# Mutations at the interface of a minibinder and a copper-binding helical bundle

The target is a four-helix bundle copper-binding protein from Nitrospirota, and the sequence used may be one domain of it. The site is largely helical and mixes charged side chains with aliphatic and aromatic ones.

Target sequence: MSTSVQSVDQHRLDCIQACLDCARICNTCGDDMIGIDMSEDEEAQELMTRCIRLCRDCSDICLLAAQWMGRTSAFAVRLCAFCVEMCELCAGVCEQHAPHHAMCGDCAKECRRCAELCHKMVLESVPPSTGGTA

Starting binder, 91 residues: GRRRRRRRRRLQEEDDAELARIEALLEQMEEFREDMEEAMAEIKQNSTPFSPDELEQLADFEEVKEAFDRKGDTFEEIRDQIMERKRRRRG

The predicted pose of the binder on its target:
């Protein structure tokens, strides 16, 4: 075994931590938005509600991904691919609220970082071509 | 006036991007479900009795399937809400 094997294992651990961090801030962000009344701006209220729901869903998916990576499930990488899309969706919606809610800005940054690490998990799992010499 | 029009146009473009990402998520979920069902079928066809590893894999598949079913319902609901809002804006 070589240091490259240790680096792959460390990347998995880093991704697990990023997912846990993302889940935590998504829960905090979603909770902070509950009860904010924007009823005089119907479109803003709809976007707020959608952001809250996406934060909850993103947290759930990130926690599942961390759990599956921790068990070295054969399907953890595919869940990471889904996590990339989920985190990017959540980040995009949270950024719409960041000018008025600083926590949403922090949440978006953590979601994009988590998506980056999950994407690296996906890229590193793709086998090399059929050359066989490696 | 002009500021409200630019804000509305920006929101519509963000809805389009959000819709496209939701559609990609739903497609990935369907592909994942098909892969899991194929793997489960292969285990059930080739093994009796199931090994401990096979039992764990089957349990993992059921857990993910349940979680994806719940999230898929949510994403479809959000998609429908975005599409209905876009329809109202045009009509």

All structures and outcomes are computed, with each mutation's effect inferred from a predicted complex rather than measured. Every step mutates the running best and is compared with it. The starting binder has no reliably predicted binding pose.

## The binder's second helix

Step 1 makes Thr74→Asn, at a position whose contacts cannot be assigned without a pose. The design ranks higher and becomes the running best. Asn74 rests against target Arg53 and hydrogen-bonds to target Asp57. An amide can both donate and accept hydrogen bonds, which may suit a spot between opposite charges.

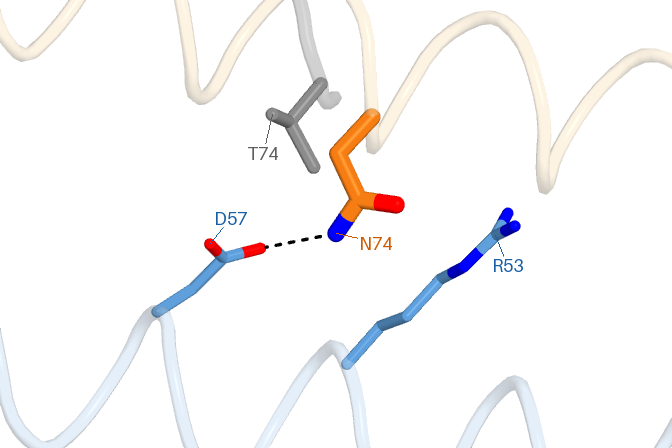
Thr74→Asn beside target Arg53 and Asp57, with the old side chain in gray, the new one in orange and target residues in blue. The close-ups each come from a single predicted structure, whose polar contacts are dashed; the text follows the consensus of the predictions, so the two can differ.

In step 2, Phe61→Leu + Ile82→Arg replaces residues that contact target Phe75 and Arg50, respectively. The variant ranks far lower and has no dependable pose. Losing an aromatic contact and placing a positive charge near target Arg50 are both plausible causes.

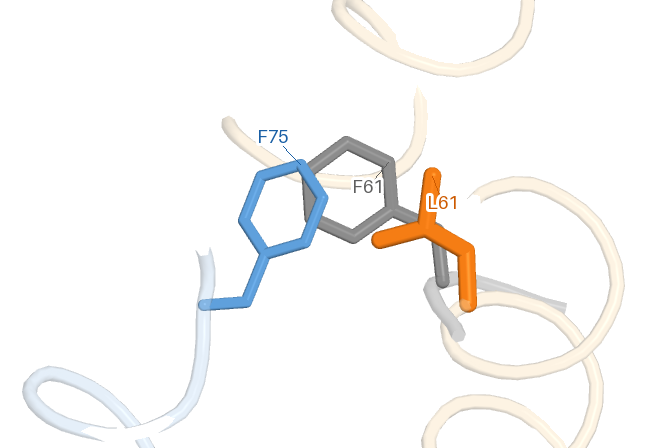
Phe61→Leu, shown with target Phe75.

Step 3 is Glu56→Lys + Arg85→Tyr. Binder Glu56 forms a salt bridge with target Arg71, while binder Arg85 pairs with target Glu46 but lies near the like charge of target Arg50. The ranking is essentially unchanged, and the pair is not kept. Lys56 hydrogen-bonds to the backbone of target Arg71, Tyr85 lies against target Glu43, and binder Glu63 gains a hydrogen bond to target Trp68. These contacts and the relieved repulsion may offset the lost salt bridges.

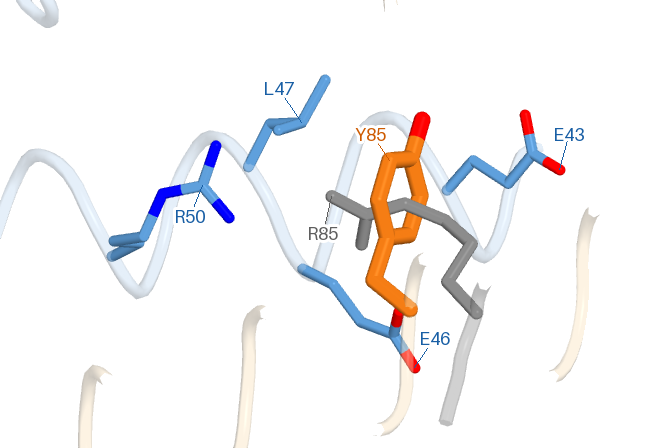
Arg85→Tyr amid target Glu43, Glu46, Leu47 and Arg50.

## Around target Leu89 and Arg50

Step 4, Arg21→Lys, alters a first-helix residue that leans on target Leu89. This design ranks lower, and its placement becomes uncertain. Because the charge is preserved, arginine's longer reach or flat guanidinium group may matter in this background.

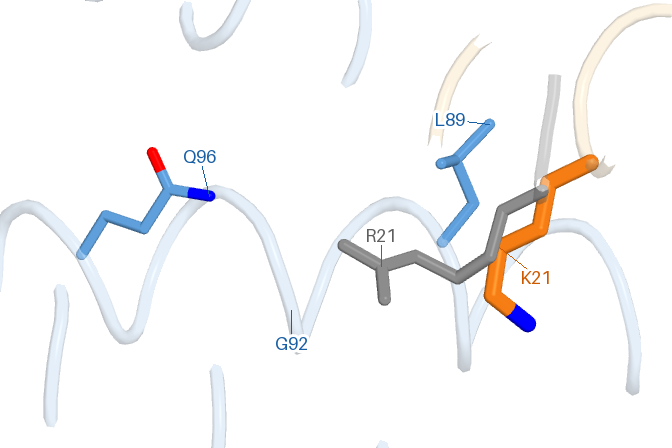
Arg21→Lys with target Leu89, Gly92 and Gln96.

Step 5 combines Asn74→Asp + Ile78→Val. Binder Asn74 contacts target Arg53 and Asp57, and binder Ile78 contacts target Arg50 and Leu54. The variant ranks about level with the running best and is set aside. Asp74 stays against target Arg53 but brings a like charge close to Asp57, while the shorter Val78 no longer reaches target Leu54. The asparagine's hydrogen bond therefore seems dispensable, perhaps because attraction to Arg53 compensates.

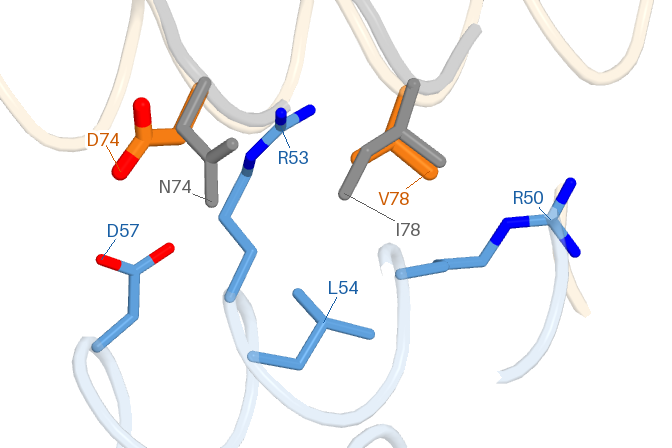
Asn74→Asp + Ile78→Val facing target Arg50, Arg53, Leu54 and Asp57.

Arg21→Val + Asp35→Phe, in step 6, changes the residue on target Leu89 and a salt-bridge partner of target Arg78. The result ranks far lower, with no trustworthy pose. Both positions trade charge for a hydrophobic group, which probably suits this charged surface poorly, although their shares cannot be separated.

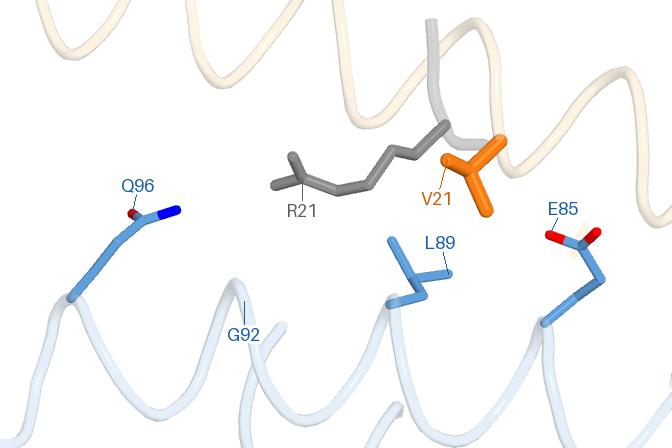
Arg21→Val near target Glu85, Leu89, Gly92 and Gln96.

Step 7 introduces Gln12→Asn + Glu18→Gln. Binder Gln12 has no persistent target contact, and binder Glu18 forms a salt bridge with target Arg50. The design ranks far higher, and both mutations are carried forward. Asn12 still lacks a steady partner, but Gln18 hydrogen-bonds to target Arg50 and Gln96 and fits against target Leu89 and Val93. Binder Glu14 also gains a hydrogen bond to target Gln96, binder Gln28 meets target Phe82, and binder Glu63 bonds to target Trp68. A neutral amide may sit beside hydrophobic residues more easily than a carboxylate, though neither mutation is tested alone.

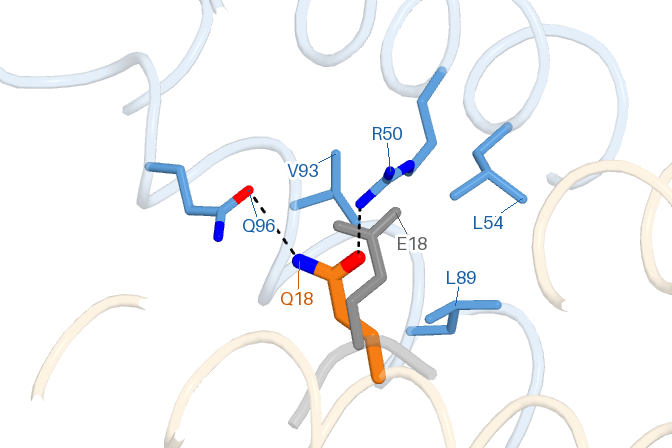
Glu18→Gln among target Arg50, Leu54, Leu89, Val93 and Gln96.

## Target Gln96 and neighbouring contacts

Step 8 makes Glu14→Leu + Arg88→Lys, replacing a hydrogen-bond partner of target Gln96 and a salt-bridge partner of target Glu42. It ranks far lower. The pose shifts, Leu14 only grazes target Gln96, and Lys88 has no lasting contact. Binder Phe61 displaces Met36 as a contact of target Phe75, and binder Asn74 comes off target Arg53. Leucine's inability to hydrogen-bond may contribute to this rearrangement.

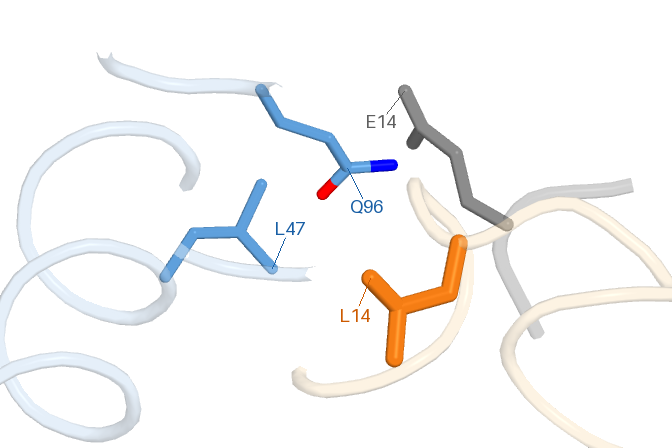
Glu14→Leu with target Leu47 and Gln96, the old binder laid onto the new pose.

Step 9, Glu14→Leu + Met29→Leu, changes the same partner of target Gln96 along with a residue lying on target Phe82. This combination also ranks far lower. Both leucines touch the same target residues as before, but the hydrogen bond is gone, and binder Asn74 and Gln81 lose contact with target Arg53 and Glu46. Leu14 is common to both steps, which suggests, without isolating it, that this position needs a polar side chain.

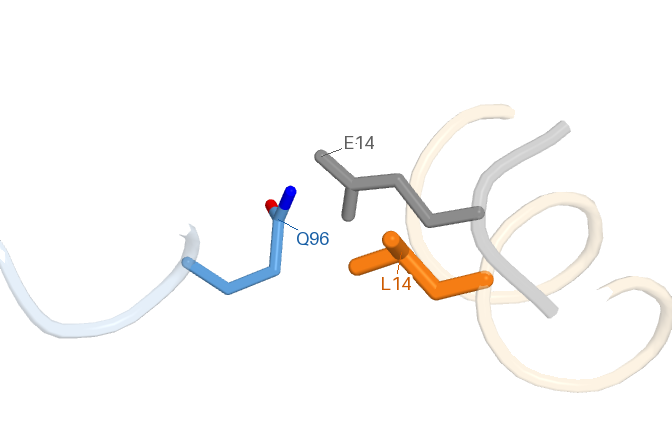
Glu14→Leu next to target Gln96.

## The aromatic patch and its charged flanks

Step 10 is Phe32→Lys + Gln81→Met. Binder Phe32 nestles among target Trp68, Phe75, Arg78 and Leu79, while binder Gln81 touches target Glu46. The design ranks far lower and cannot be placed with confidence. The likelier cause is lysine, which puts a charge in a mostly hydrophobic pocket beside an arginine.

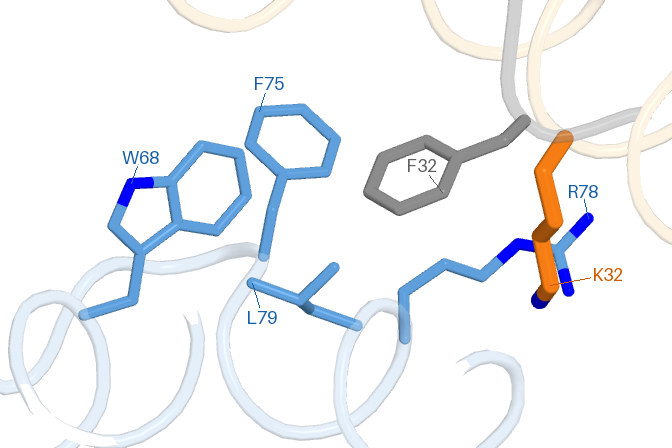
Phe32→Lys with target Trp68, Phe75, Arg78 and Leu79, the variant laid onto the earlier design's pose.

In step 11, Leu11→Met + Lys71→Arg alters a residue that brushes target Glu43 and one that forms salt bridges with target Asp57 and Asp60. The ranking hardly moves, so the running best stands. Met11 makes fuller contact with target Glu43, and binder Arg71 preserves the salt bridges, suggesting that either basic side chain serves here.

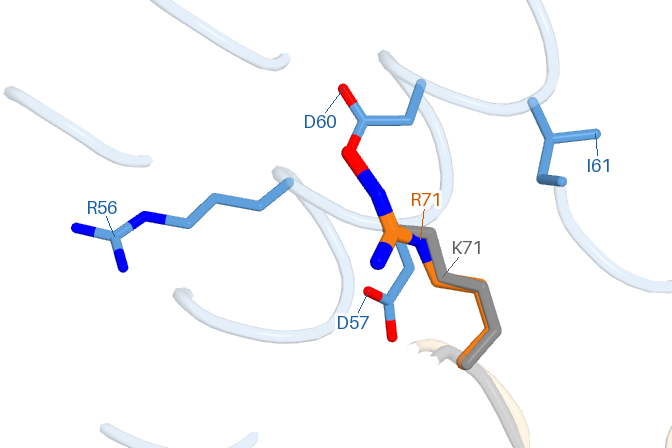
Lys71→Arg opposite target Arg56, Asp57, Asp60 and Ile61.

Step 12 pairs Arg21→Lys + Phe32→Leu. Binder Arg21 now forms a salt bridge with target Glu85 and lies along Glu88 and Leu89, and binder Phe32 occupies the pocket by target Trp68. The pair ranks far lower. Lys21 retains only target Leu89, Leu32 retains only target Arg78, and binder Glu14 leaves target Gln96. Leucine appears too small for the pocket, although the lysine may share the cost.

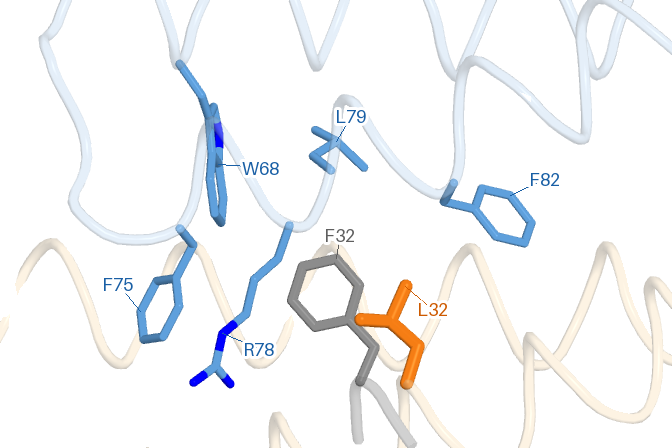
Phe32→Leu with target Trp68, Phe75, Arg78, Leu79 and Phe82.

Step 13, Gln18→Ala + Glu63→Arg, changes two well-connected residues. Binder Gln18 links target Arg50 and Gln96, while binder Glu63 touches target Leu64, hydrogen-bonds to Trp68 and pairs with Arg71. The variant ranks far lower. Ala18 scarcely reaches target Leu89, Arg63 faces the like charge of target Arg71, and binder Glu14 loses its hydrogen bond. Either the truncation or the charge reversal could explain the drop.

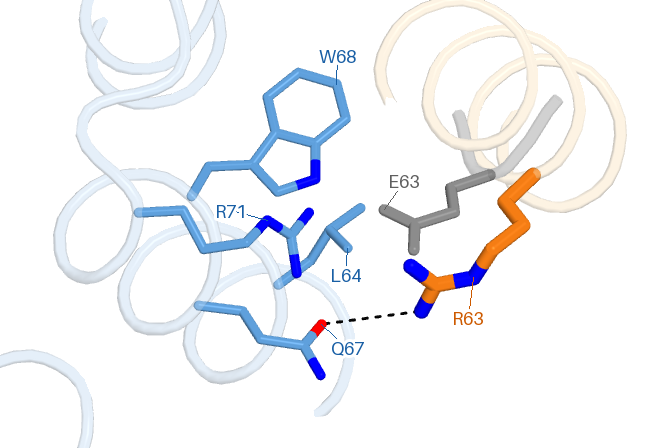
Glu63→Arg beside target Leu64, Gln67, Trp68 and Arg71.

## Target Glu85, Arg71 and Arg78

Step 14 makes Ala24→Arg + Asp60→His. Binder Ala24 is only just in contact with target Glu85. Binder Asp60 lies on target Trp68, pairs with Arg71 and hydrogen-bonds to Ser73. The design ranks lower. Arg24 meets target Glu85 without a salt bridge, His60 keeps only target Trp68, and binder Gln18 loses its hydrogen bonds. New hydrophobic contacts from binder Phe61, Val64 and Phe68 apparently do not make up for the lost polar ones.

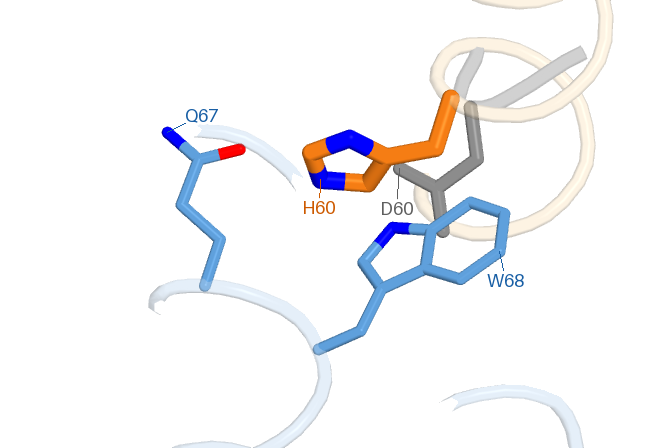
Asp60→His with target Gln67 and Trp68, the old binder laid onto the new pose.

Step 15, Ala24→Lys + Arg88→Lys, revisits the slight contact with target Glu85 and the salt bridge to target Glu42. It ranks higher and becomes the running best. Lys24 forms a salt bridge with target Glu85, and Lys88 maintains the one with Glu42, which binder Arg85 now joins. Contacts around target Arg53 rearrange, and binder Gln28 and Gln81 leave target Phe82 and Glu46. Better charge pairing is a reasonable explanation, but neither lysine can be credited alone.

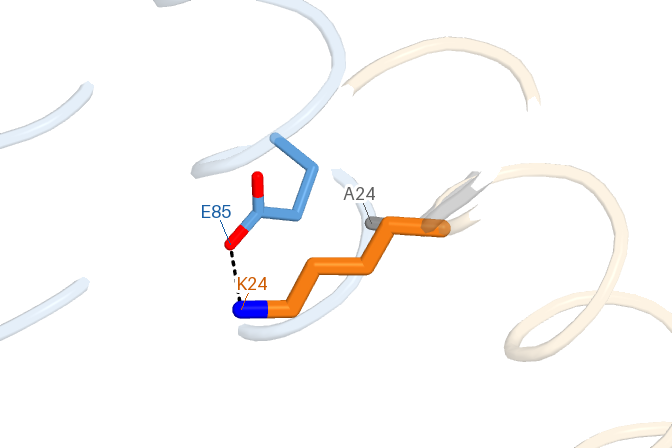
Ala24→Lys facing target Glu85.

In step 16, Arg21→Asn + Lys24→Glu replaces both binder residues that form salt bridges with target Glu85. The result ranks far lower, and no reliable pose remains. Removing two positive charges and adding a negative one probably turns attraction to target Glu85 and Glu88 into repulsion.

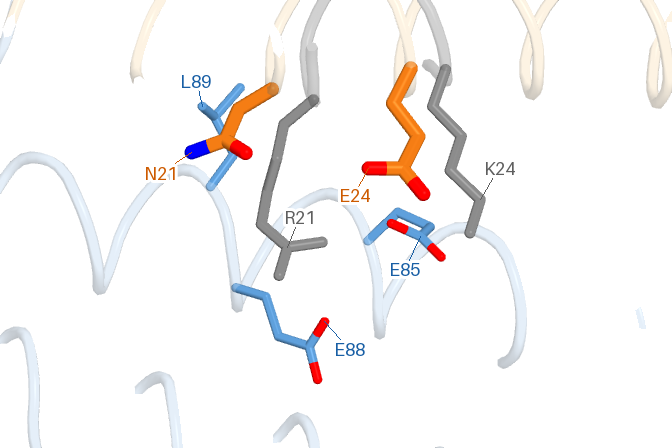
Arg21→Asn + Lys24→Glu near target Glu85, Glu88 and Leu89.

Step 17 is the single mutation Asp35→Ala, at a salt-bridge partner of target Arg78. It ranks lower. Ala35 still touches that arginine, but binder Glu31 also loses its salt bridge to it, and binder Ile22 leaves target Leu89. The aspartate seems to supply charge pairing that simple contact cannot replace.

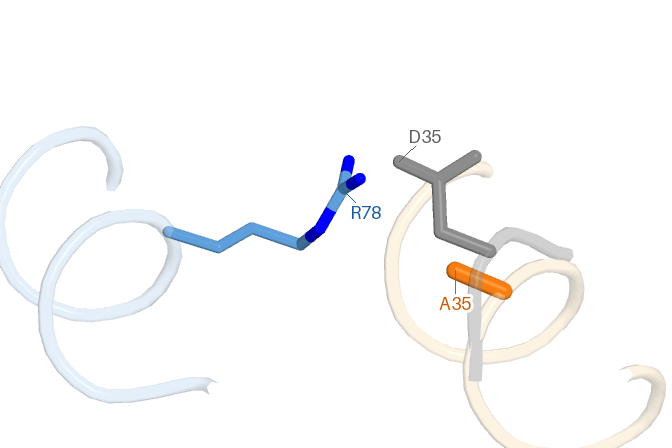
Asp35→Ala beside target Arg78.

Step 18 combines Arg21→Lys + Gln28→Leu. Binder Arg21 contacts target Glu85, Glu88 and Leu89, and binder Gln28 skims target Arg78, Ala81, Phe82 and Glu85. The variant ranks much the same and is not adopted. Lys21 forms salt bridges with target Glu85 and Glu88, and Leu28 settles against target Phe82 and Glu85, but binder Lys24 and Glu31 lose their salt bridges. Gains and losses may cancel. Unlike in step 4, lysine at position 21 is tolerated, so its effect appears to depend on the surrounding sequence.

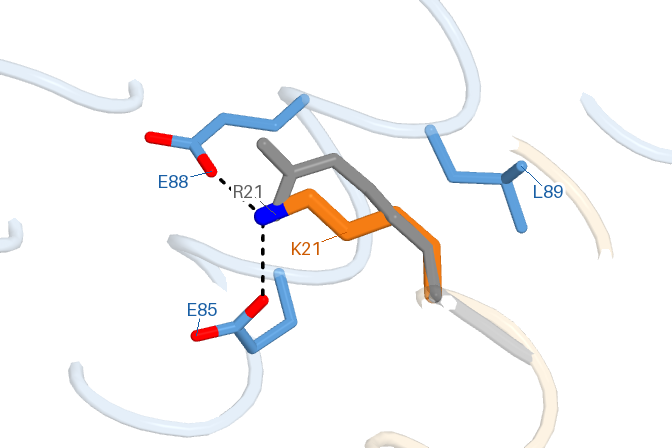
Arg21→Lys with target Glu85, Glu88 and Leu89.

## What the target wants from a binder

The best design is that of step 15, carrying Gln12→Asn + Glu18→Gln + Ala24→Lys + Thr74→Asn + Arg88→Lys. It ranks far higher than the start and has a confidently predicted interface.

Final binder: GRRRRRRRRRLNEEDDAQLARIEKLLEQMEEFREDMEEAMAEIKQNSTPFSPDELEQLADFEEVKEAFDRKGDNFEEIRDQIMERKRKRRG

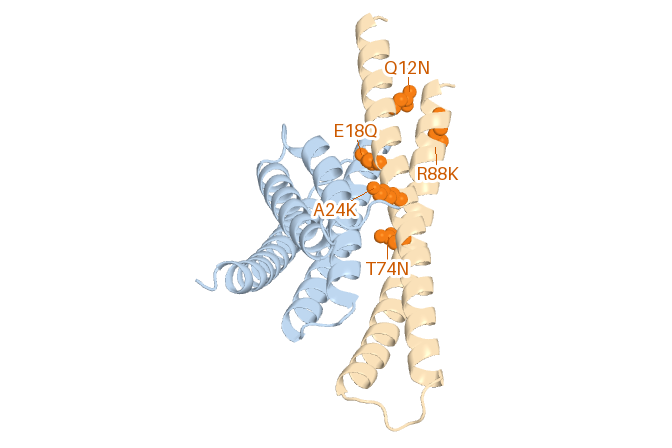
The final complex, with the target in pale blue, the binder in pale orange and side chains that differ from the start as orange spheres.

The predictions favor a hydrophobic centre with a large aromatic residue at binder position 32, filling the pocket of target Trp68, Phe75, Arg78 and Leu79. Binder Leu25, Met29, Phe68 and Phe75 cover the neighbouring surface around target Phe82, although most of these are never mutated. Near target Gln96, the models prefer hydrogen-bonding side chains, with glutamate at binder position 14 and neutral glutamine at 18. At binder position 74, between target Arg53 and Asp57, asparagine improves on threonine, and aspartate appears tolerated.

Around this centre, the predictions favor complementary charge. Basic residues suit binder positions 21 and 24 opposite target Glu85, with arginine the safer choice at 21. They also suit binder position 71 opposite target Asp57 and Asp60, and position 88 opposite target Glu42. Acidic residues suit binder position 35 opposite target Arg78, and positions 60 and 63 opposite target Arg71.

The changes to avoid are shrinking or charging binder Phe32, stripping the polar groups from binder positions 14, 18 or 35, and placing like charges against target Arg50, Arg71 or Glu85. Most of this evidence comes from paired mutations, and any benefit to binding strength remains a prediction.